# Reading an interface: a minibinder against UPF0250 protein RI539_04200

The target is UPF0250 protein RI539_04200 from Spiribacter sp.

Target sequence: MDQLNAHESGLTFPCDYPVKAMGRDNGELAETVWAIVTRHAPETPAHQLRTNQSSQGRYLSVTVTISAQSRDQLDAIYADLQSHQAVLATL

Starting minibinder: SNNEIFLTEDNVIIFFDGGVPFRISVSPAALERKSDDAYDQTISALNKIIESLKKKLEKLKEKEGYDKEEYKELEDNLLDSEDIRENVEDMFKQ

The structures and the effects below are all computed from modelled interfaces; none has been measured in an experiment.

## The third helix beside the target's Ser54 to Tyr59

The starting design is the current lead, and the first variant makes one replacement: aspartate 83 to alanine. In the lead, the binder's Asp83 hydrogen-bonds to the target's Ser54, packs against Gln56 and Tyr59, and uses its side chain to hydrogen-bond to the backbone of Arg58. What happens when that side chain shrinks to a methyl group?

Result: the replacement is predicted to be harmful, and the lead stays as it was. The model finds no arrangement it trusts for Ala83, so no new contacts can be read. The likely reason is that alanine can neither hydrogen-bond nor offer a negative charge near the target's Arg58.

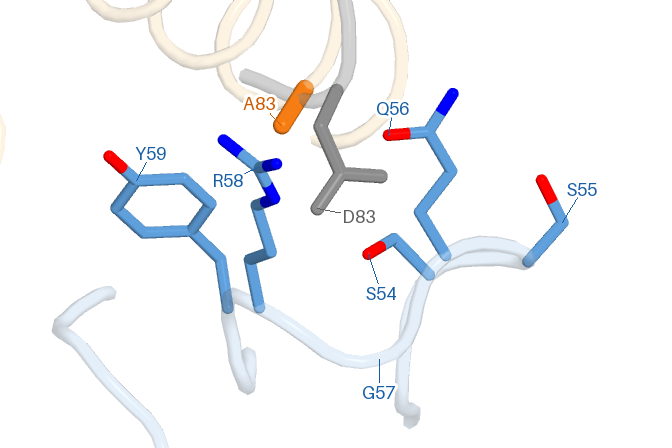
Close-up of aspartate 83 to alanine, with the variant laid onto the earlier design's pose, near target residues Ser54, Gln56, Arg58 and Tyr59; the old side chain is gray, the new one orange and the target blue. Throughout, dashed lines are the polar contacts of just the one model drawn; a bond that most other predictions lack is treated as absent in the text.

## The first helix and its neighbours

The next variant combines arginine 23 to threonine, on the binder's third strand, with proline 28 to isoleucine, at the start of its first helix. Arg23 only grazes the target's Gln82, His84, Gln85, Val87 and Leu88, while Pro28 packs against Tyr78. Can the interface take a shorter side chain at one position and a bulkier nonpolar one at the other?

Result: this pair ranks worse than the current lead, which is kept. Neither new residue settles into a reliable modelled position, so the contacts do not explain the loss, and the two replacements cannot be judged separately.

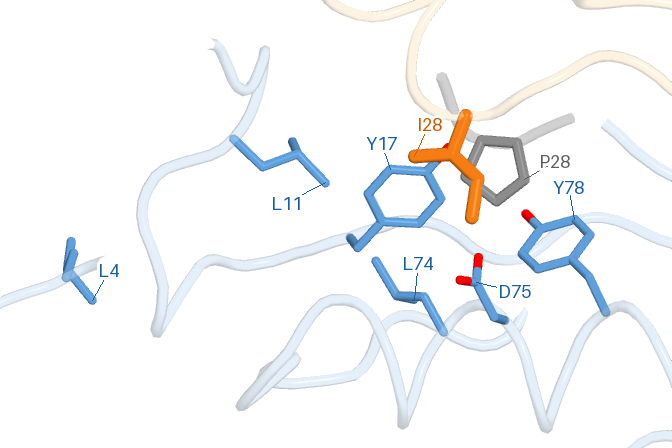
Close-up of proline 28 to isoleucine, with target residues including Leu11, Tyr17, Leu74 and Tyr78.

Now alanine 29 becomes aspartate on the first helix, and valine 88 becomes methionine on the third. Ala29 has only slight contact with the target's Arg71, and Val88 has only slight contact with Met22. Does adding a charge at one site and length at the other change the ranking?

Result: the predicted effect is positive, and both replacements carry forward into a new current lead. Met88 now packs against the target's Met22 and Ala89, probably because a longer nonpolar side chain reaches more of a nonpolar surface. Asp29 shows no lasting contact here, so its share of the gain is unclear.

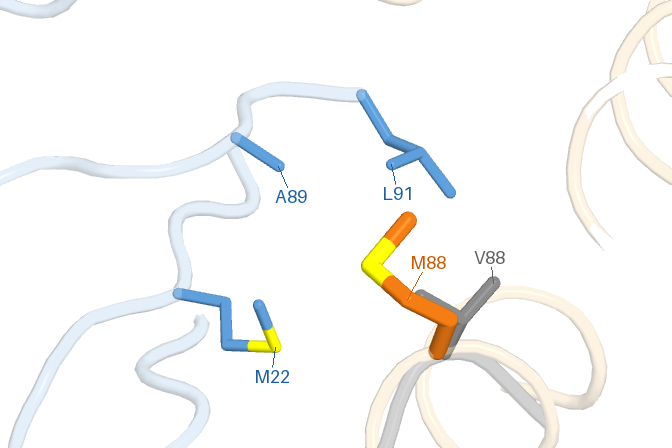
Close-up of valine 88 to methionine, with target residues Met22, Ala89 and Leu91.

## Position 10 and the end of the third helix

Two small changes come together: aspartate 10 to glutamate, in a loop, and aspartate 90 to asparagine, near the end of the third helix. Asp10 has no lasting contact with the target, whereas Asp90 hydrogen-bonds to the target's Asn52. One replacement keeps the charge and adds length; the other removes the charge but keeps the size. Is either change too small to matter?

Result: the variant ranks worse, and the lead is unchanged. Glu10 comes near the target's Asp2, which is also negative, and Asn90 hardly touches Asn52. Repulsion between like charges and the lost hydrogen bond are both plausible causes, but this pair cannot say which counts more.

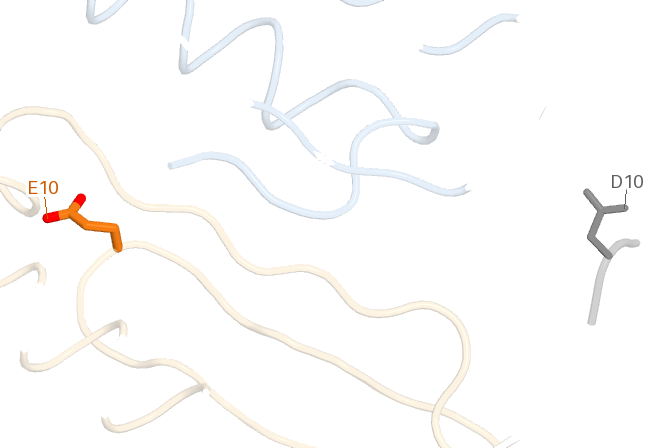
Close-up of aspartate 10 to glutamate, with the old binder laid onto the new pose; no target residue is close enough to be drawn.

Position 10 changes again, this time aspartate 10 to asparagine, alongside phenylalanine 92 to leucine. As before, Asp10 makes no lasting contact. Phe92 packs against the target's Leu91. Would a smaller nonpolar side chain do the same job as the aromatic ring?

Result: the pair is predicted to be harmful and is not kept. The model places neither new residue with confidence. Leucine offers less surface than phenylalanine, which may weaken the packing on Leu91, but the change at position 10 could also contribute.

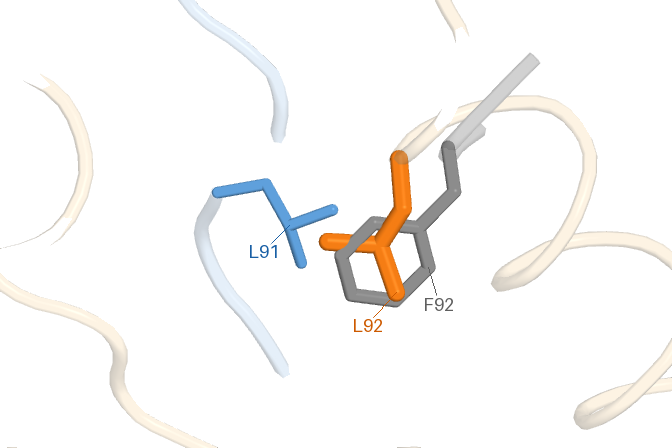
Close-up of phenylalanine 92 to leucine, with target residue Leu91.

## The first helix against Tyr17, Leu74 and Tyr78

Here proline 28 to isoleucine returns, now on the current lead and paired with glutamate 32 to glutamine. In this lead, Pro28 just reaches the target's Tyr17, and Glu32 just reaches Ser9 and Gly10. What might a branched nonpolar side chain and a neutral polar one do on this face of the helix?

Result: this variant ranks far better, and both replacements enter the new current lead. Ile28 packs against the target's Tyr17, Arg71, Leu74 and Tyr78, while Gln32 packs against Leu11. The binder's Asp83 also gains packing on Arg58 and a side-chain hydrogen bond to its backbone. A likely reason is that added nonpolar bulk suits the mostly nonpolar and aromatic surroundings of position 28, though the gain belongs to the pair. The earlier loss with Ile28 therefore does not show that isoleucine is unsuitable.

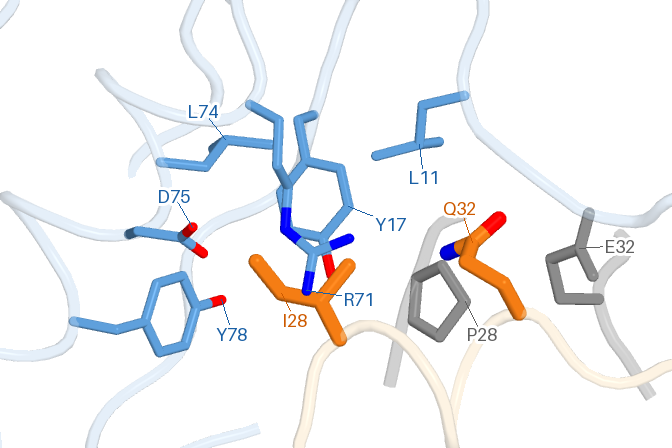
Close-up of proline 28 to isoleucine and glutamate 32 to glutamine, with the old binder laid onto the new pose, near target residues Leu11, Tyr17, Arg71, Leu74 and Tyr78.

## The middle of the third helix

A single replacement follows: asparagine 87 to leucine. Asn87 packs against the target's Met22. Is this a place for a polar side chain or a nonpolar one?

Result: leucine is predicted to be helpful, and it joins the current lead. Leu87 packs against the target's Met22, Asn52, Ser54, Tyr59, Leu60 and Ser61, and the binder's Glu86 now packs on Ser54. Because nothing else changed, the gain can be assigned to this position. Leucine's nonpolar character probably suits neighbours such as Met22, Tyr59 and Leu60.

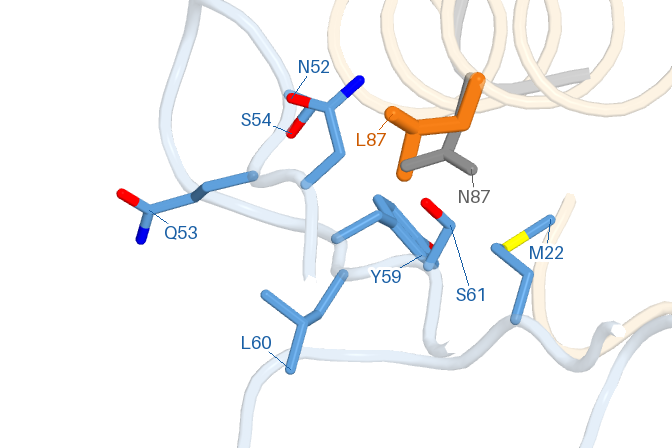
Close-up of asparagine 87 to leucine, with target residues including Met22, Asn52, Ser54, Tyr59 and Leu60.

The next variant pairs isoleucine 28 to glycine with aspartate 83 to arginine. Ile28 has the broad packing just described. Asp83 hydrogen-bonds to the target's Ser54 and Gln56, packs around them and against Arg58 and Tyr59, and hydrogen-bonds to the backbone of Gln56 and Arg58. What follows from removing one side chain and reversing the charge of the other?

Result: the variant ranks far worse, and the current lead stands. No trustworthy position emerges for either residue. Glycine has no side chain to pack, and arginine puts a positive charge near the target's Arg58; either could be costly, and their effects are not separated.

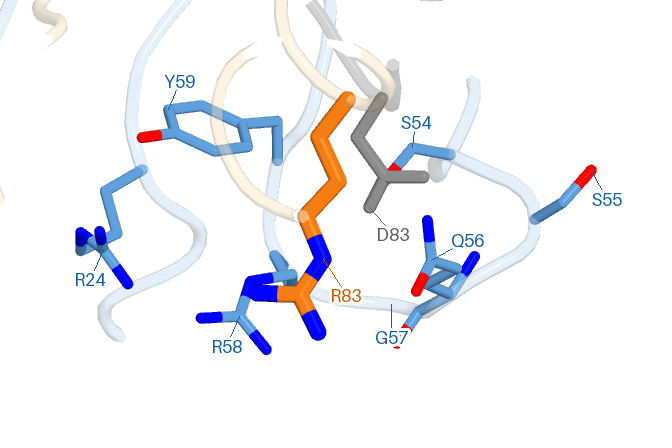
Close-up of aspartate 83 to arginine, with the variant laid onto the earlier design's pose, near target residues including Arg24, Ser54, Gln56, Arg58 and Tyr59.

## Around the edges of the helices

Arginine 33 to alanine is now combined with aspartate 90 to serine. Arg33 has no lasting contact with the target, and Asp90 hydrogen-bonds to the target's Asn52. Can serine stand in for aspartate?

Result: the pair appears harmless, ranking about level with the current lead, which is retained. Ser90 keeps the hydrogen bond to Asn52, and Ala33 remains without lasting contact. Elsewhere, the binder's Asp76 gains a salt bridge with the target's Arg58, while Met88 loses its packing on Met22. The retained hydrogen bond may help explain the small effect.

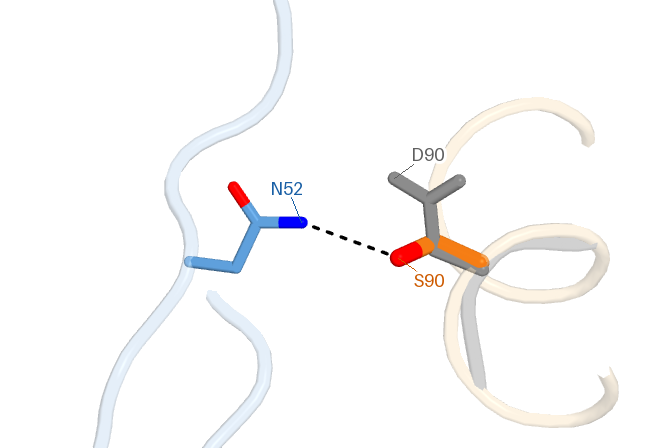
Close-up of aspartate 90 to serine, with target residue Asn52.

Consider two conservative changes: isoleucine 5 to valine, on the first strand, and glutamate 75 to aspartate, on the third helix. Neither original residue has lasting contact with the target. Does that make both positions free to vary?

Result: the predicted effect is strongly negative, and neither replacement is kept. The model gives no dependable position for Val5 or Asp75. The contacts do not explain so large a loss, and the pair does not show which change matters.

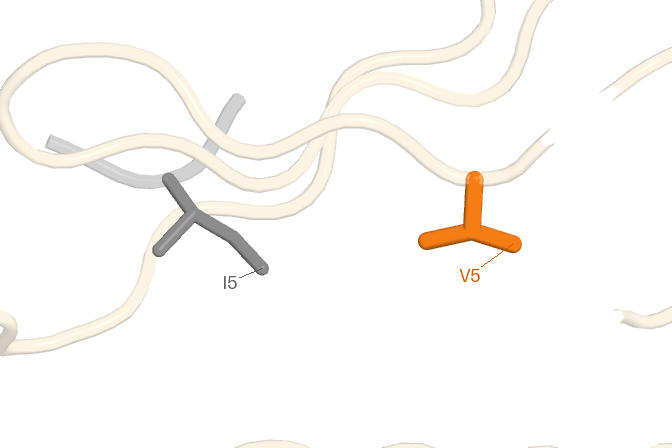
Close-up of isoleucine 5 to valine, with the variant laid onto the earlier design's pose; no target residue is close enough to be drawn.

## The binder's third strand and the helices beside it

Valine 26 to isoleucine tests the strand alone. Val26 pairs with the target's Thr90 through backbone hydrogen bonding and packs against Leu91. Will one more carbon improve the fit?

Result: there is essentially no change in rank, so the current lead remains. Ile26 keeps the same pairing and the same packing, in line with one nonpolar side chain replacing another.

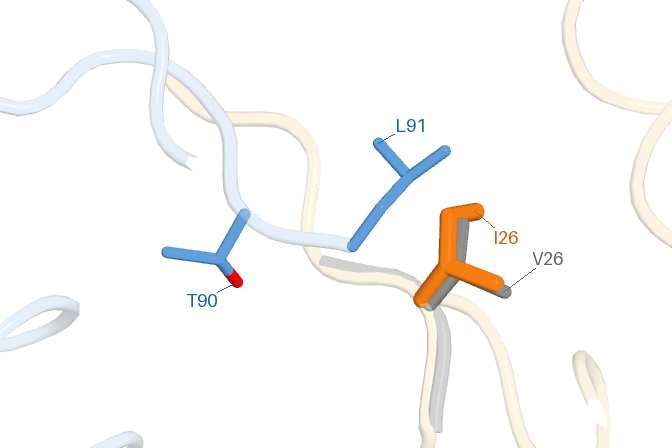
Close-up of valine 26 to isoleucine, with target residues Thr90 and Leu91.

Isoleucine 24 to methionine changes another strand position. Ile24 forms backbone hydrogen bonds with the target's Leu88 and Thr90 and packs on Ala89. Is a longer, more flexible side chain an advantage?

Result: methionine is predicted to be harmless but no better, and it is not adopted. Met24 keeps those contacts and adds packing on the target's Leu91. The binder's Phe22 and Ser25 gain packing on Met22 and Gln82, while its Met88 loses packing on Met22. These gains and losses may roughly offset one another.

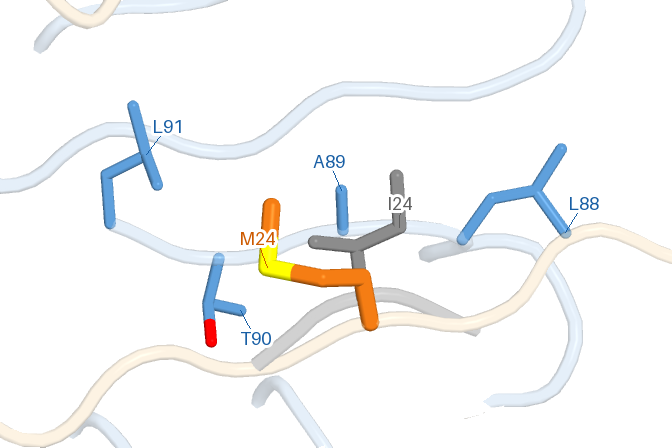
Close-up of isoleucine 24 to methionine, with target residues Leu88, Ala89, Thr90 and Leu91.

Back on the helices, glutamine 32 becomes aspartate and leucine 87 becomes isoleucine. Gln32 packs against the target's Leu11, and Leu87 packs against Met22, Asn52, Ser54, Tyr59, Leu60 and Ser61. Are a negative charge and a differently branched side chain acceptable?

Result: the variant ranks worse and is set aside. Asp32 has little contact with Leu11. Ile87 keeps its packing on Met22, Ser54 and Ser61 but loses Asn52, Tyr59 and Leu60, and the binder's Gln94 loses its hydrogen bond to Thr63. Reduced packing is a plausible reason, without singling out either replacement.

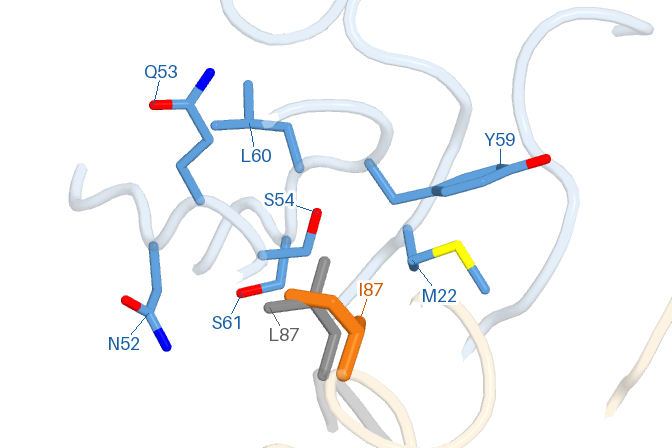
Close-up of leucine 87 to isoleucine, with target residues including Met22, Asn52, Ser54, Tyr59, Leu60 and Ser61.

Valine 26 to asparagine now joins isoleucine 28 to glutamine. Val26 combines backbone pairing to the target's Thr90 with packing on Leu91; Ile28 packs against Tyr17, Arg71, Leu74 and Tyr78. Could polar side chains find partners here?

Result: the predicted effect is negative, and the current lead is kept. Asn26 does hydrogen-bond to the target's Gln82, but it loses its former contacts, and Gln28 only skims its old neighbours. The binding pose shifts: Ile24 loses its backbone pairing with Thr90, and Leu31 and Gln32 lose their packing on Leu91 and Leu11. Asp76 gains a salt bridge with Arg58. Polar groups probably suit these largely nonpolar surroundings poorly, though the two effects remain entangled.

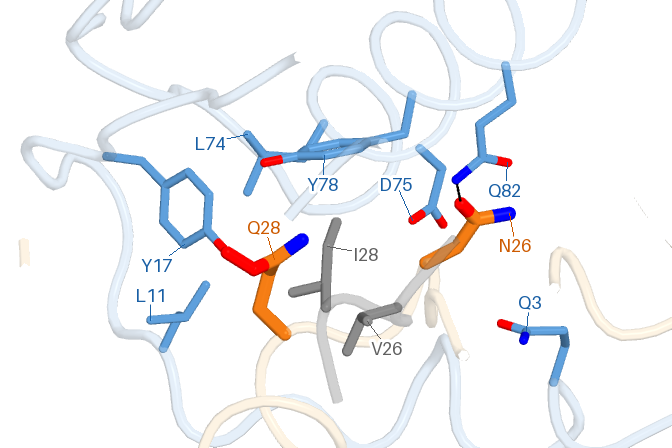
Close-up of isoleucine 28 to glutamine and valine 26 to asparagine, with target residues including Tyr17, Leu74, Tyr78 and Gln82.

Isoleucine 24 to leucine keeps the side chain's size and changes only its branching. The starting contacts are again backbone pairing with the target's Leu88 and Thr90 and packing on Ala89. Does shape alone matter?

Result: the variant ranks about the same, so isoleucine stays. Leu24 retains all those contacts. Small rearrangements appear elsewhere, including lost packing by Leu87 on Ser61 and by Met88 on Met22. Similar size and polarity probably account for the tolerance.

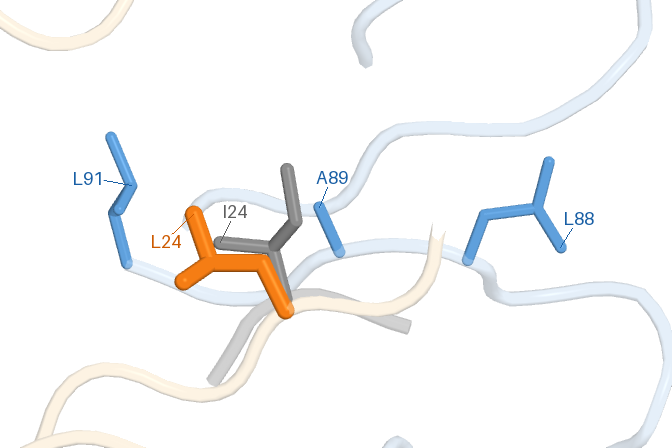
Close-up of isoleucine 24 to leucine, with target residues Leu88, Ala89 and Leu91.

Finally, serine 25 to valine is paired with isoleucine 49 to serine, on the second helix. Ser25 lightly touches the target's Gln82 and Thr90; Ile49 has no lasting contact. Does a nonpolar side chain belong at this strand position?

Result: the pair is predicted to be helpful, and both replacements carry forward. Val25 packs on Gln82, perhaps because it offers more surface than serine. Ser49 still has no lasting contact with the target, so whether it contributes cannot be told from the interface.

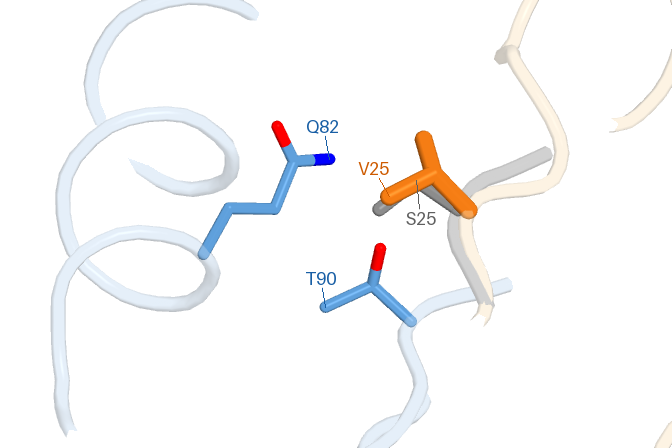
Close-up of serine 25 to valine, with target residues Gln82 and Thr90.

This last variant is the overall best, and it ranks far better than the starting design.

Final minibinder: SNNEIFLTEDNVIIFFDGGVPFRIVVSIDALQRKSDDAYDQTISALNKSIESLKKKLEKLKEKEGYDKEEYKELEDNLLDSEDIRELMEDMFKQ

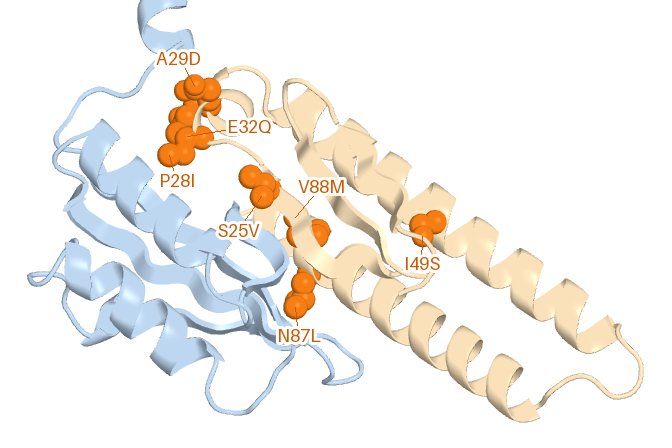
The whole final complex, with the target pale blue, the binder pale orange, and the side chains that differ from the start shown as orange spheres.

## What this target wants from a binder

The predictions favor a nonpolar patch framed by negative charge. At position 87, leucine has the clearest support: it improves on asparagine by itself, while isoleucine does worse only in a paired test. Isoleucine at 28 fits beside the target's Tyr17, Leu74 and Tyr78, although every test there involves a second change. Methionine at 88 and phenylalanine at 92 also supply nonpolar packing, with the same caution.

On the third strand, positions 24 and 26 accept different nonpolar side chains while backbone pairing with the target's Leu88 and Thr90 persists. Polar asparagine at 26 is best avoided, though it was tested only alongside glutamine at 28. Valine at 25 is a reasonable choice, with its own contribution unproven.

Near the target's Arg24 and Arg58, the predictions favor acidic side chains. Asp83 has direct support, since alanine alone ranks worse; in the final model, Asp76 and Asp80 form salt bridges there. At 90, a side chain that keeps the hydrogen bond to Asn52 seems sensible, and both aspartate and serine do so. At 32, neutral glutamine looks preferable to an acidic residue beside Leu11, but again only from paired changes.

Lastly, a residue without target contact is not automatically free to change: the paired replacements at 5 and 75 rank far worse for reasons the interface does not reveal.